# Interface edits in an antibody Fv against a DUF1659 domain-containing protein

The binder covered a largely hydrophobic helical surface on a DUF1659 domain-containing protein from Bacillota, together with the neighbouring strands and the loops at either end of the helical stretch.

Target sequence: MAVSTEIVRSQLQLVLENGQDEKGNTIFRTKSFNNIKITASEDQLYRVATAMAPLQQHLLYAVERNDNSILIDL

Starting Fv: VH: EVQLVESGAEVKKPGASVKVSCKASGYTFTDSPMTWVRQAPGQGLEWMGWINPEDGKTNYAQRLQGRVTMTTDTSTSTAYMELRSLRSDDTAVYYCARHYVDLTVSVSLSLDPWGQGTLVTVSS VL: DIQMTQSPSSLSASVGDRVTITCRASQSVYTIFNWYQQKPGKAPKLLISAASYLQSGVPSRFSGSGSGTDFTLTISSLQPDDFATYYCQQMMYDPWTFGQGTKLEIK

Predicted structure:
């Protein structure tokens, strides 16, 4: 296989509950941290996110990591 | 450069109140909570509480509950700590410190920077 | 509240010595743990974050290690500028607690 993928940017998002819409569906809001360390472990990211949760007005629903990758020919 | 500049030293009598200010510059003020820490002469660091300027949420040290109020003015990027019913054992240097999240190089949560400190002396 | 216990409370050492300061948390704080340096008359300064990450401008003779409950600050070759009080701190659980401090004196 001559083509591989390489993560080039990573983003952390705190997904916070932000009430409900007219139909009773939960509305979410995100707090985003761009350009995070690509090699950061998921455990470290999760612990920092959890430590920040009490500072937020809204309840932490999920912690998401979004990665952008490029395809390269080796 | 991120800076926290605190108000000047104060001398108070027991029973009075003091309000210390902490003016922030060099970052988006509403992005980071502010923590207040005090240090009595020759003693260690005592956490007093924090305020989140995004929404005004606070959490105070239990032993200060009822005597402390933390506020912010986002239009001037300034945090305030007011301590009421002062006693002689409230004599201390009062620091503000920014809650700092670094996810680009270290994956960390810390207090950086600190203000220069405000000496409050309570004497009869 | 999580209690942070530093050892020793004070210490005298000579220039060139290897110095070790320890901090124990009463329960796991993972790596959400910091070291601060405070010189007389000055505000504390963040020295190490995430247990082991040196802040910009901190000399490489400083290092930090540990996770969970047991943490160590090491100065590999003590210099006169290292005279200070050192504080550990956890920020995993609110309220954020400090150790009682370690005063380092240079002989």
């Amino acid at each position: 296989m001559a083509v591989s993928t390489e993560i080039v940017r990573s983003q952390l998002q705190l997904v916070l509950e932000n009430g409900q819409d007219e139909k009773g569906n939960t509305i979410f809001r995100t707090k985003s941290f761009n350009n995070i360390k690509i090699t950061a472990s998921e455990d470290q990211l999760y612990r920092v996110a959890t430590a920040m949760a009490p500072l937020q007005q809204h309840l932490l629903y999920a912690v998401e990591r979004n990665d952008n990758s490029i395809l390269i020919d080796l | 450069e991120v800076q926290l500049v605190e108000s000047g030293a104060e001398v108070k009598k027991p029973g009075a109140s003091v309000k210390v200010s902490c003016k922030a510059s060099g970052y988006t003020f509403t992005d980071s909570p502010m923590t207040w820490v005090r240090q009595a002469p020759g003693q260690g660091l005592e956490w007093m509480g924090w305020i989140n300027p995004e929404d005004g949420k606070t959490n105070y040290a239990q032993r200060l509950q009822g005597r402390v109020t933390m506020t912010t003015d986002t239009s001037t990027s300034t945090a305030y700590m007011e301590l009421r019913s002062l006693r002689s054992d409230d004599t201390a240097v009062y620091y503000c410190a920014r809650h700092y999240v670094d996810l680009t190089v270290s994956v960390s949560l810390s207090l950086d920077p600190w203000g220069q400190g405000t000496l409050v002396t309570v004497s009869s | 509240d999580i209690q942070m216990t530093q050892s020793p409370s004070s210490l005298s050492a000579s220039v060139g010595d290897r110095v070790t300061i320890t901090c124990r948390a009463s329960q796991s704080v993972y790596t959400i743990f910091n070291w601060y340096q405070q010189k007389p008359g000055k505000a504390p300064k963040l020295l190490i974050s995430a247990a082991s990450y040196l802040q910009s401008g901190v000399p490489s003779r400083f290092s930090g290690s540990g996770s969970g409950t047991d943490f160590t600050l090491t100065i590999s070759s003590l210099q006169p500028d290292d005279f200070a009080t050192y504080y550990c701190q956890q920020m995993m659980y609110d309220p954020w607690t400090f150790g009682q401090g370690t005063k380092l004196e240079i002989k």

All structures and binding effects described here, however plausible, were computed rather than measured. Binder residues are marked HC (heavy chain) or LC (light chain) and numbered sequentially along each chain; unmarked residues belong to the target. Each mutant was made from, and compared with, the incumbent, the best design so far.

## 1. LC D94E

LC Asp94, in CDR-L3, only grazed Pro54. Predicted binding improved after its change to glutamate, and this mutant became the incumbent. The longer side chain kept the charge and brushed Leu55 as well, although such faint contacts hardly explained the gain.

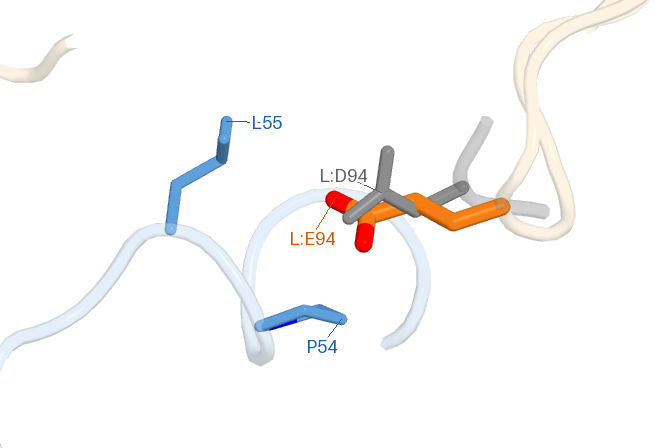
LC D94E beside Pro54 and Leu55, with the old side chain gray, the new one orange and target residues blue. In every panel, a dashed line is a polar contact in that particular model; a bond that most other predictions lack is treated as absent in the text.

## 2. HC L103F

HC Leu103, in CDR-H3, lay against Phe33 and Ile36 and formed a backbone-to-backbone hydrogen bond with Lys37. Phenylalanine was binding-neutral in the prediction and was not kept. The ring retained those contacts and added Leu12, Leu45, Val48 and Met52, but LC Met92 lost Thr50. Accommodating the bulk may have offset the extra packing.

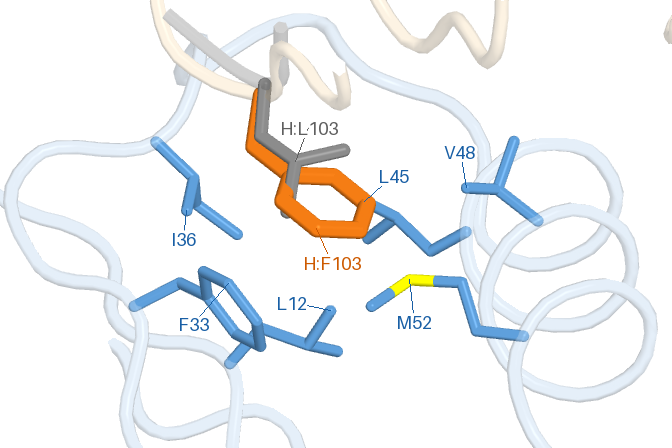
HC L103F with Leu12, Phe33, Ile36, Leu45, Val48 and Met52.

## 3. LC M92Q

LC Met92, in CDR-L3, rested on the helical residues Arg47, Thr50 and Ala51. With glutamine there, the Fv was predicted to bind as before, and the incumbent stood. The amide hydrogen-bonded to Thr50 and the Arg47 backbone, while HC Leu103 gained Val48. Polar bonds apparently replaced packing of similar value.

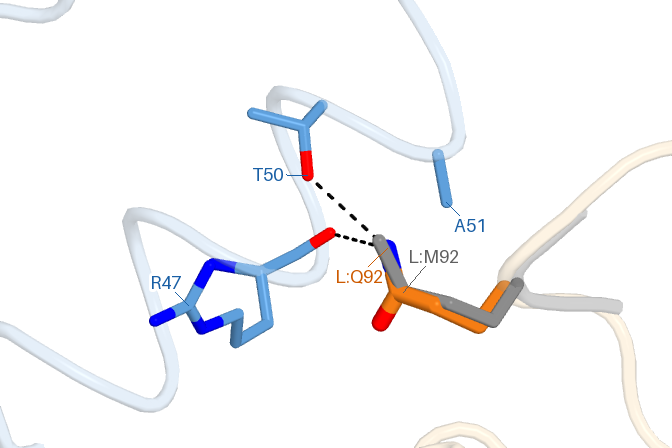
LC M92Q with Arg47, Thr50 and Ala51.

## 4. HC S108R

HC Ser108, in CDR-H3, made only marginal contact with Val48. Introducing arginine sharply lowered predicted binding, and the edit was dropped. No reliable bound arrangement emerged; possibly the loop had no room for a long, charged side chain.

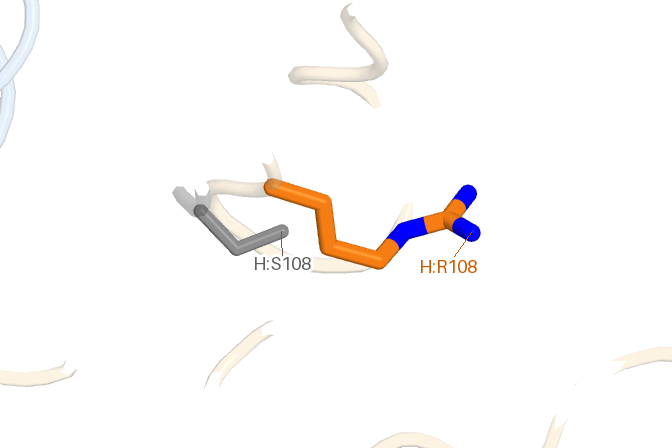
HC S108R, with no target residue near enough to be drawn.

## 5. LC W96Y

LC Trp96, in CDR-L3, pressed against Leu55. Computed binding was essentially unchanged after its replacement by tyrosine, so tryptophan stayed. The smaller ring merely skimmed Ala51 and Leu55, suggesting that close packing here was dispensable while the heavy chain also covered Leu55.

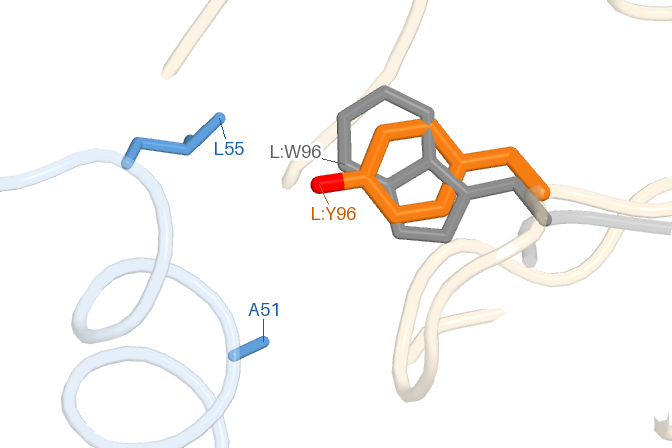
LC W96Y with Ala51 and Leu55.

## 6. HC S106D

HC Ser106, in CDR-H3, lightly touched Lys37. Aspartate was a large loss for predicted binding and was discarded. Although an acid might pair with the nearby lysine, the complex could not be modelled with confidence, leaving the cause unresolved.

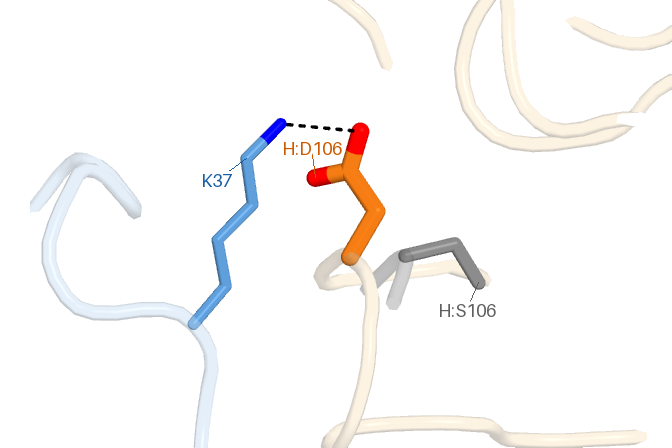
HC S106D beside Lys37.

## 7. HC T104N

HC Thr104, in CDR-H3, sat loosely alongside Asn34, Asn35, Ile36 and Lys37. Once it became asparagine, the Fv was expected to bind far more weakly, and threonine was retained. No dependable structure was obtained to explain why one small polar residue could not replace another.

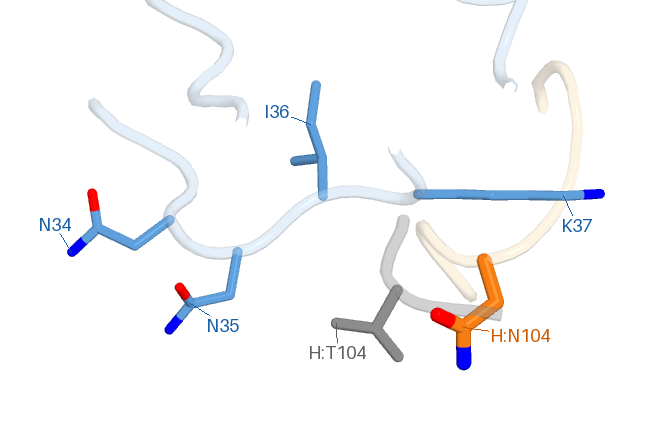
HC T104N, overlaid on the incumbent's pose, with Asn34, Asn35, Ile36 and Lys37.

## 8. HC T104E

The same threonine, at the fringe of Asn34 to Lys37, was next changed to glutamate. Introducing the acid greatly lowered computed binding, and the incumbent remained. HC Glu104 leaned on Asn35, and HC Val105 gained a backbone hydrogen bond to Lys37. These additions did not explain the loss, though they hinted at a shifted loop.

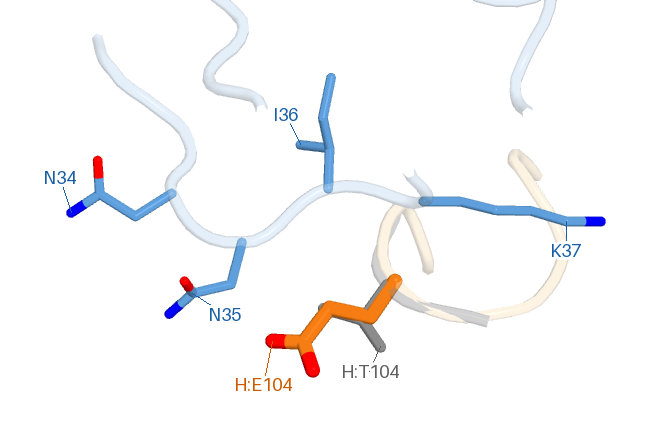
HC T104E with Asn34, Asn35, Ile36 and Lys37.

## 9. HC D55H

HC Asp55, in CDR-H2, lay against Gln57 in the loop beyond the helical stretch. Predicted binding improved after the change to histidine, which was carried forward. The imidazole kept that contact, and the residue now hydrogen-bonded to the backbones of Leu55 and Gln57. Either these bonds or removal of the acid could have helped.

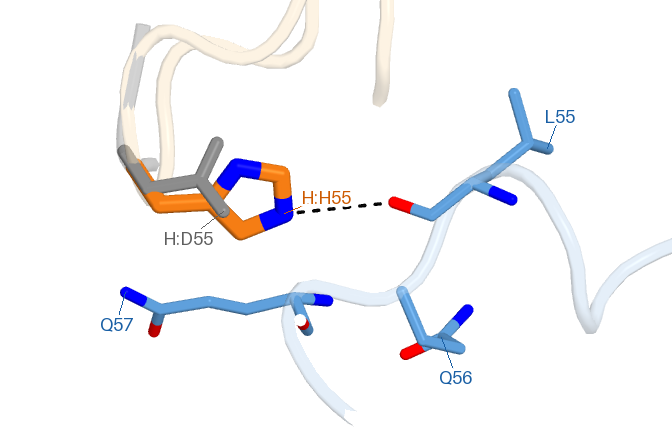
HC D55H with target Leu55, Gln56 and Gln57.

## 10. HC V105T + HC L109I + LC M92Q

In CDR-H3, HC Val105 grazed Lys37 and HC Leu109 covered Ala51; LC Met92 now met Arg47 and Ala51. Changing them to threonine, isoleucine and glutamine was a predicted gain for binding, and all three entered the incumbent.

HC Thr105 stayed peripheral, HC Ile109 spanned Val48 and Ala51, and LC Gln92 again bonded to Thr50 and the Arg47 backbone. HC Val107 also picked up Ala40. A closer fit along the helix seemed likely, but no single edit could be credited, and LC M92Q alone had earlier been neutral.

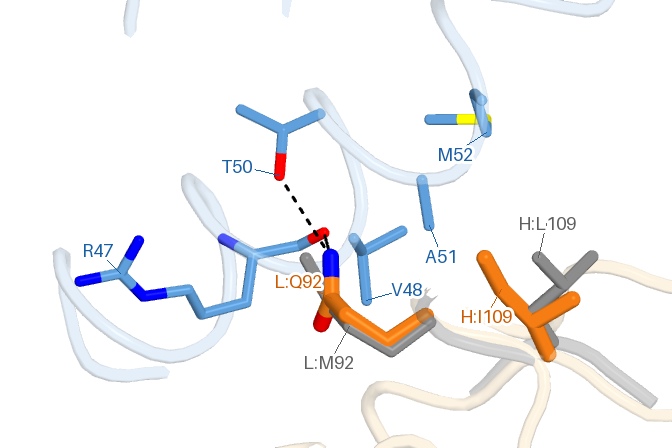
LC M92Q and HC L109I with Arg47, Val48, Thr50, Ala51 and Met52.

## 11. HC L103F

In the new incumbent, HC Leu103 contacted Val48 as well as Phe33, Ile36 and the Lys37 backbone. With phenylalanine in this background, the Fv was predicted to bind more loosely, so leucine stayed. The ring reached the same residues as before; LC Ile32 gained Arg47, but HC Val107 lost Ala40. In both backgrounds, the larger side chain seemed to gain packing at another residue's expense.

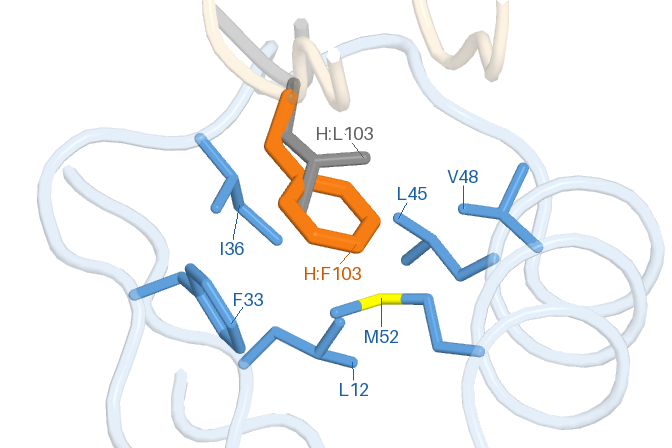
HC L103F among Leu12, Phe33, Ile36, Leu45, Val48 and Met52.

## 12. HC V107W

HC Val107 nestled among Ala40, Gln44, Leu45 and Val48. Introducing tryptophan lowered modelled binding severely, and it was rejected. The indole lay on Lys37 and Ala40 and gave up the helical contacts, probably because it was too large for valine's niche.

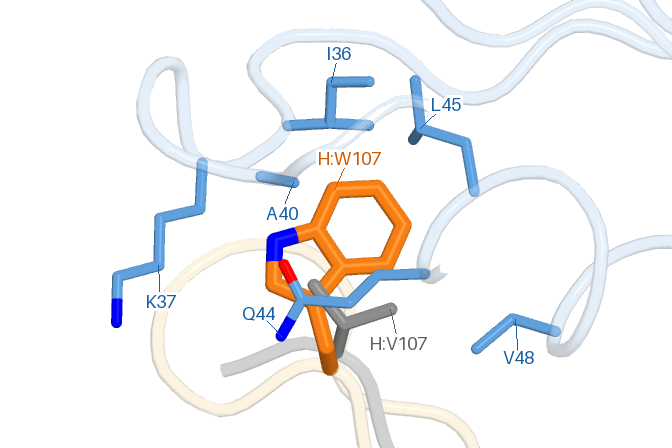
HC V107W with Ile36, Lys37, Ala40, Gln44, Leu45 and Val48.

## 13. HC P33Q + HC E54S + HC I109V

HC Pro33, in CDR-H1, abutted Leu55; HC Glu54, in CDR-H2, formed a salt bridge with Lys31; and HC Ile109 covered Val48 and Ala51. After their changes to glutamine, serine and valine, predicted binding was greatly reduced, and none was kept.

HC Gln33 still met Leu55, but HC Ser54 had no stable partner and HC Val109 held only Val48, while LC Ile32 gained Arg47. The missing salt bridge and thinner packing were plausible causes that this mutant could not separate.

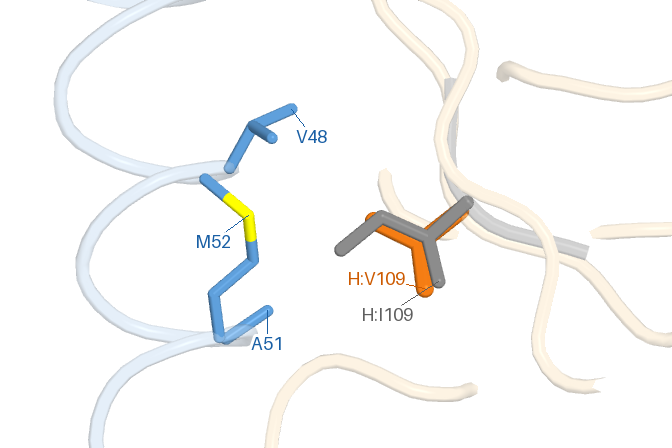
HC I109V with Val48, Ala51 and Met52.

## 14. HC T104K

HC Thr104 still skirted Asn34 to Lys37. Lysine was computed to be binding-neutral and was not adopted. It brushed Asn34, Asn35 and Lys37. Its tolerance argued against size as the problem with asparagine and glutamate, and negative charge could not account for asparagine, so the preference remained unexplained.

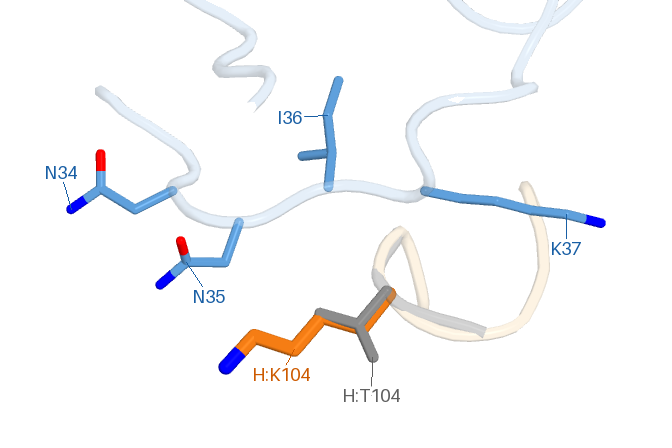
HC T104K with Asn34, Asn35, Ile36 and Lys37.

## 15. HC W50M

HC Trp50, in CDR-H2, lay across Pro54 and Leu55. With methionine in its place, the Fv was expected to bind less tightly, and tryptophan remained. Methionine held only Leu55, and CDR-H3 contacts shifted towards Leu12 and Lys37, with HC Val107 losing Ala40 and Val48 and HC Ile109 losing Val48. The broad indole may therefore have helped to seat the whole heavy chain.

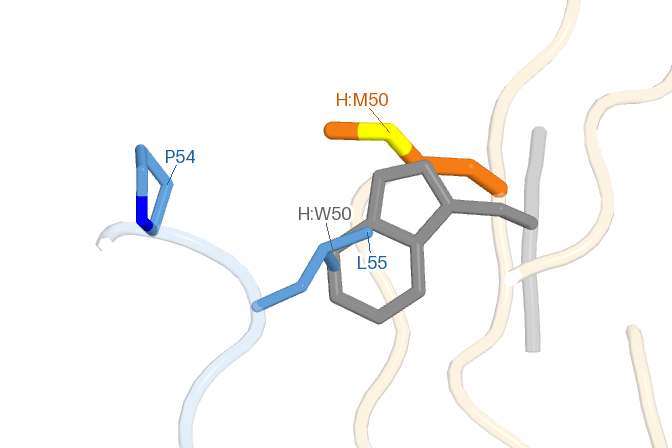
HC W50M with Pro54 and Leu55.

## 16. HC H55G

HC His55 rested on Gln57 and bonded to the Leu55 and Gln57 backbones. Introducing glycine left predicted binding intact, and the incumbent kept histidine. Only a glancing contact with Gln57 survived, suggesting that the earlier gain owed more to removing aspartate than to histidine's hydrogen bonds.

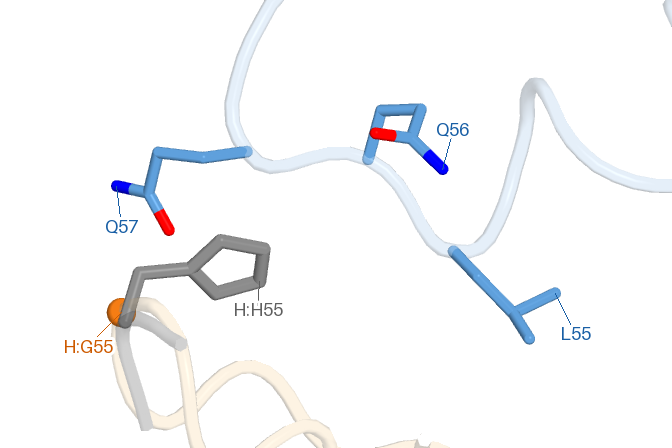
HC H55G with target Leu55, Gln56 and Gln57.

## 17. HC V107I

HC Val107 filled the space between Ala40, Gln44, Leu45 and Val48. Modelled binding was about the same after its change to isoleucine, so valine stayed. Isoleucine kept all but Leu45, and HC Thr105 gained a backbone hydrogen bond to Lys37. The site apparently accepted an extra methyl group, though not an indole.

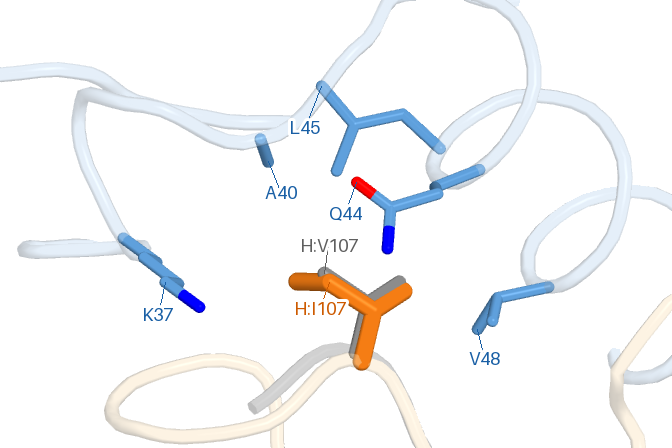
HC V107I with Lys37, Ala40, Gln44, Leu45 and Val48.

## The resulting design and the target's preferences

The best design was mutant 10, carrying LC D94E + HC D55H + HC V105T + HC L109I + LC M92Q. It was predicted to bind far better than the starting Fv, through a confidently modelled interface.

Final Fv: VH: EVQLVESGAEVKKPGASVKVSCKASGYTFTDSPMTWVRQAPGQGLEWMGWINPEHGKTNYAQRLQGRVTMTTDTSTSTAYMELRSLRSDDTAVYYCARHYVDLTTSVSISLDPWGQGTLVTVSS VL: DIQMTQSPSSLSASVGDRVTITCRASQSVYTIFNWYQQKPGKAPKLLISAASYLQSGVPSRFSGSGSGTDFTLTISSLQPDDFATYYCQQMQYEPWTFGQGTKLEIK

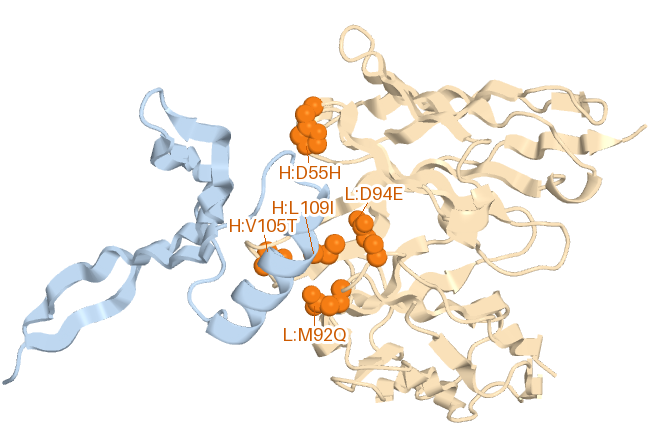
The final complex, with the target pale blue, the binder pale orange and side chains that differ from the start as orange spheres.

Along the helix and adjoining strand and loop, the predictions favored medium-sized aliphatic residues in CDR-H3: leucine at HC 103, against Phe33, Ile36 and Val48 with its backbone bonded to Lys37, and valine or isoleucine at HC 107. HC Ile109 over Val48 and Ala51, hydrogen-bonding LC Gln92 and HC Thr105 were favored as a set.

Around Pro54 and Leu55, they favored tryptophan at HC 50, glutamate over aspartate at LC 94, and histidine or glycine over aspartate at HC 55, while LC 96 accepted tryptophan or tyrosine. The HC Glu54 salt bridge to Lys31 and the bonds from HC Asn52 and HC Lys57 to the target backbone persisted, although none was tested alone.

The predictions argued against aromatic bulk at HC 103 and HC 107, asparagine or glutamate at HC 104, aspartate at HC 106 and arginine at HC 108. The last three positions scarcely touched the target, so light contact did not make a CDR-H3 residue safe to change.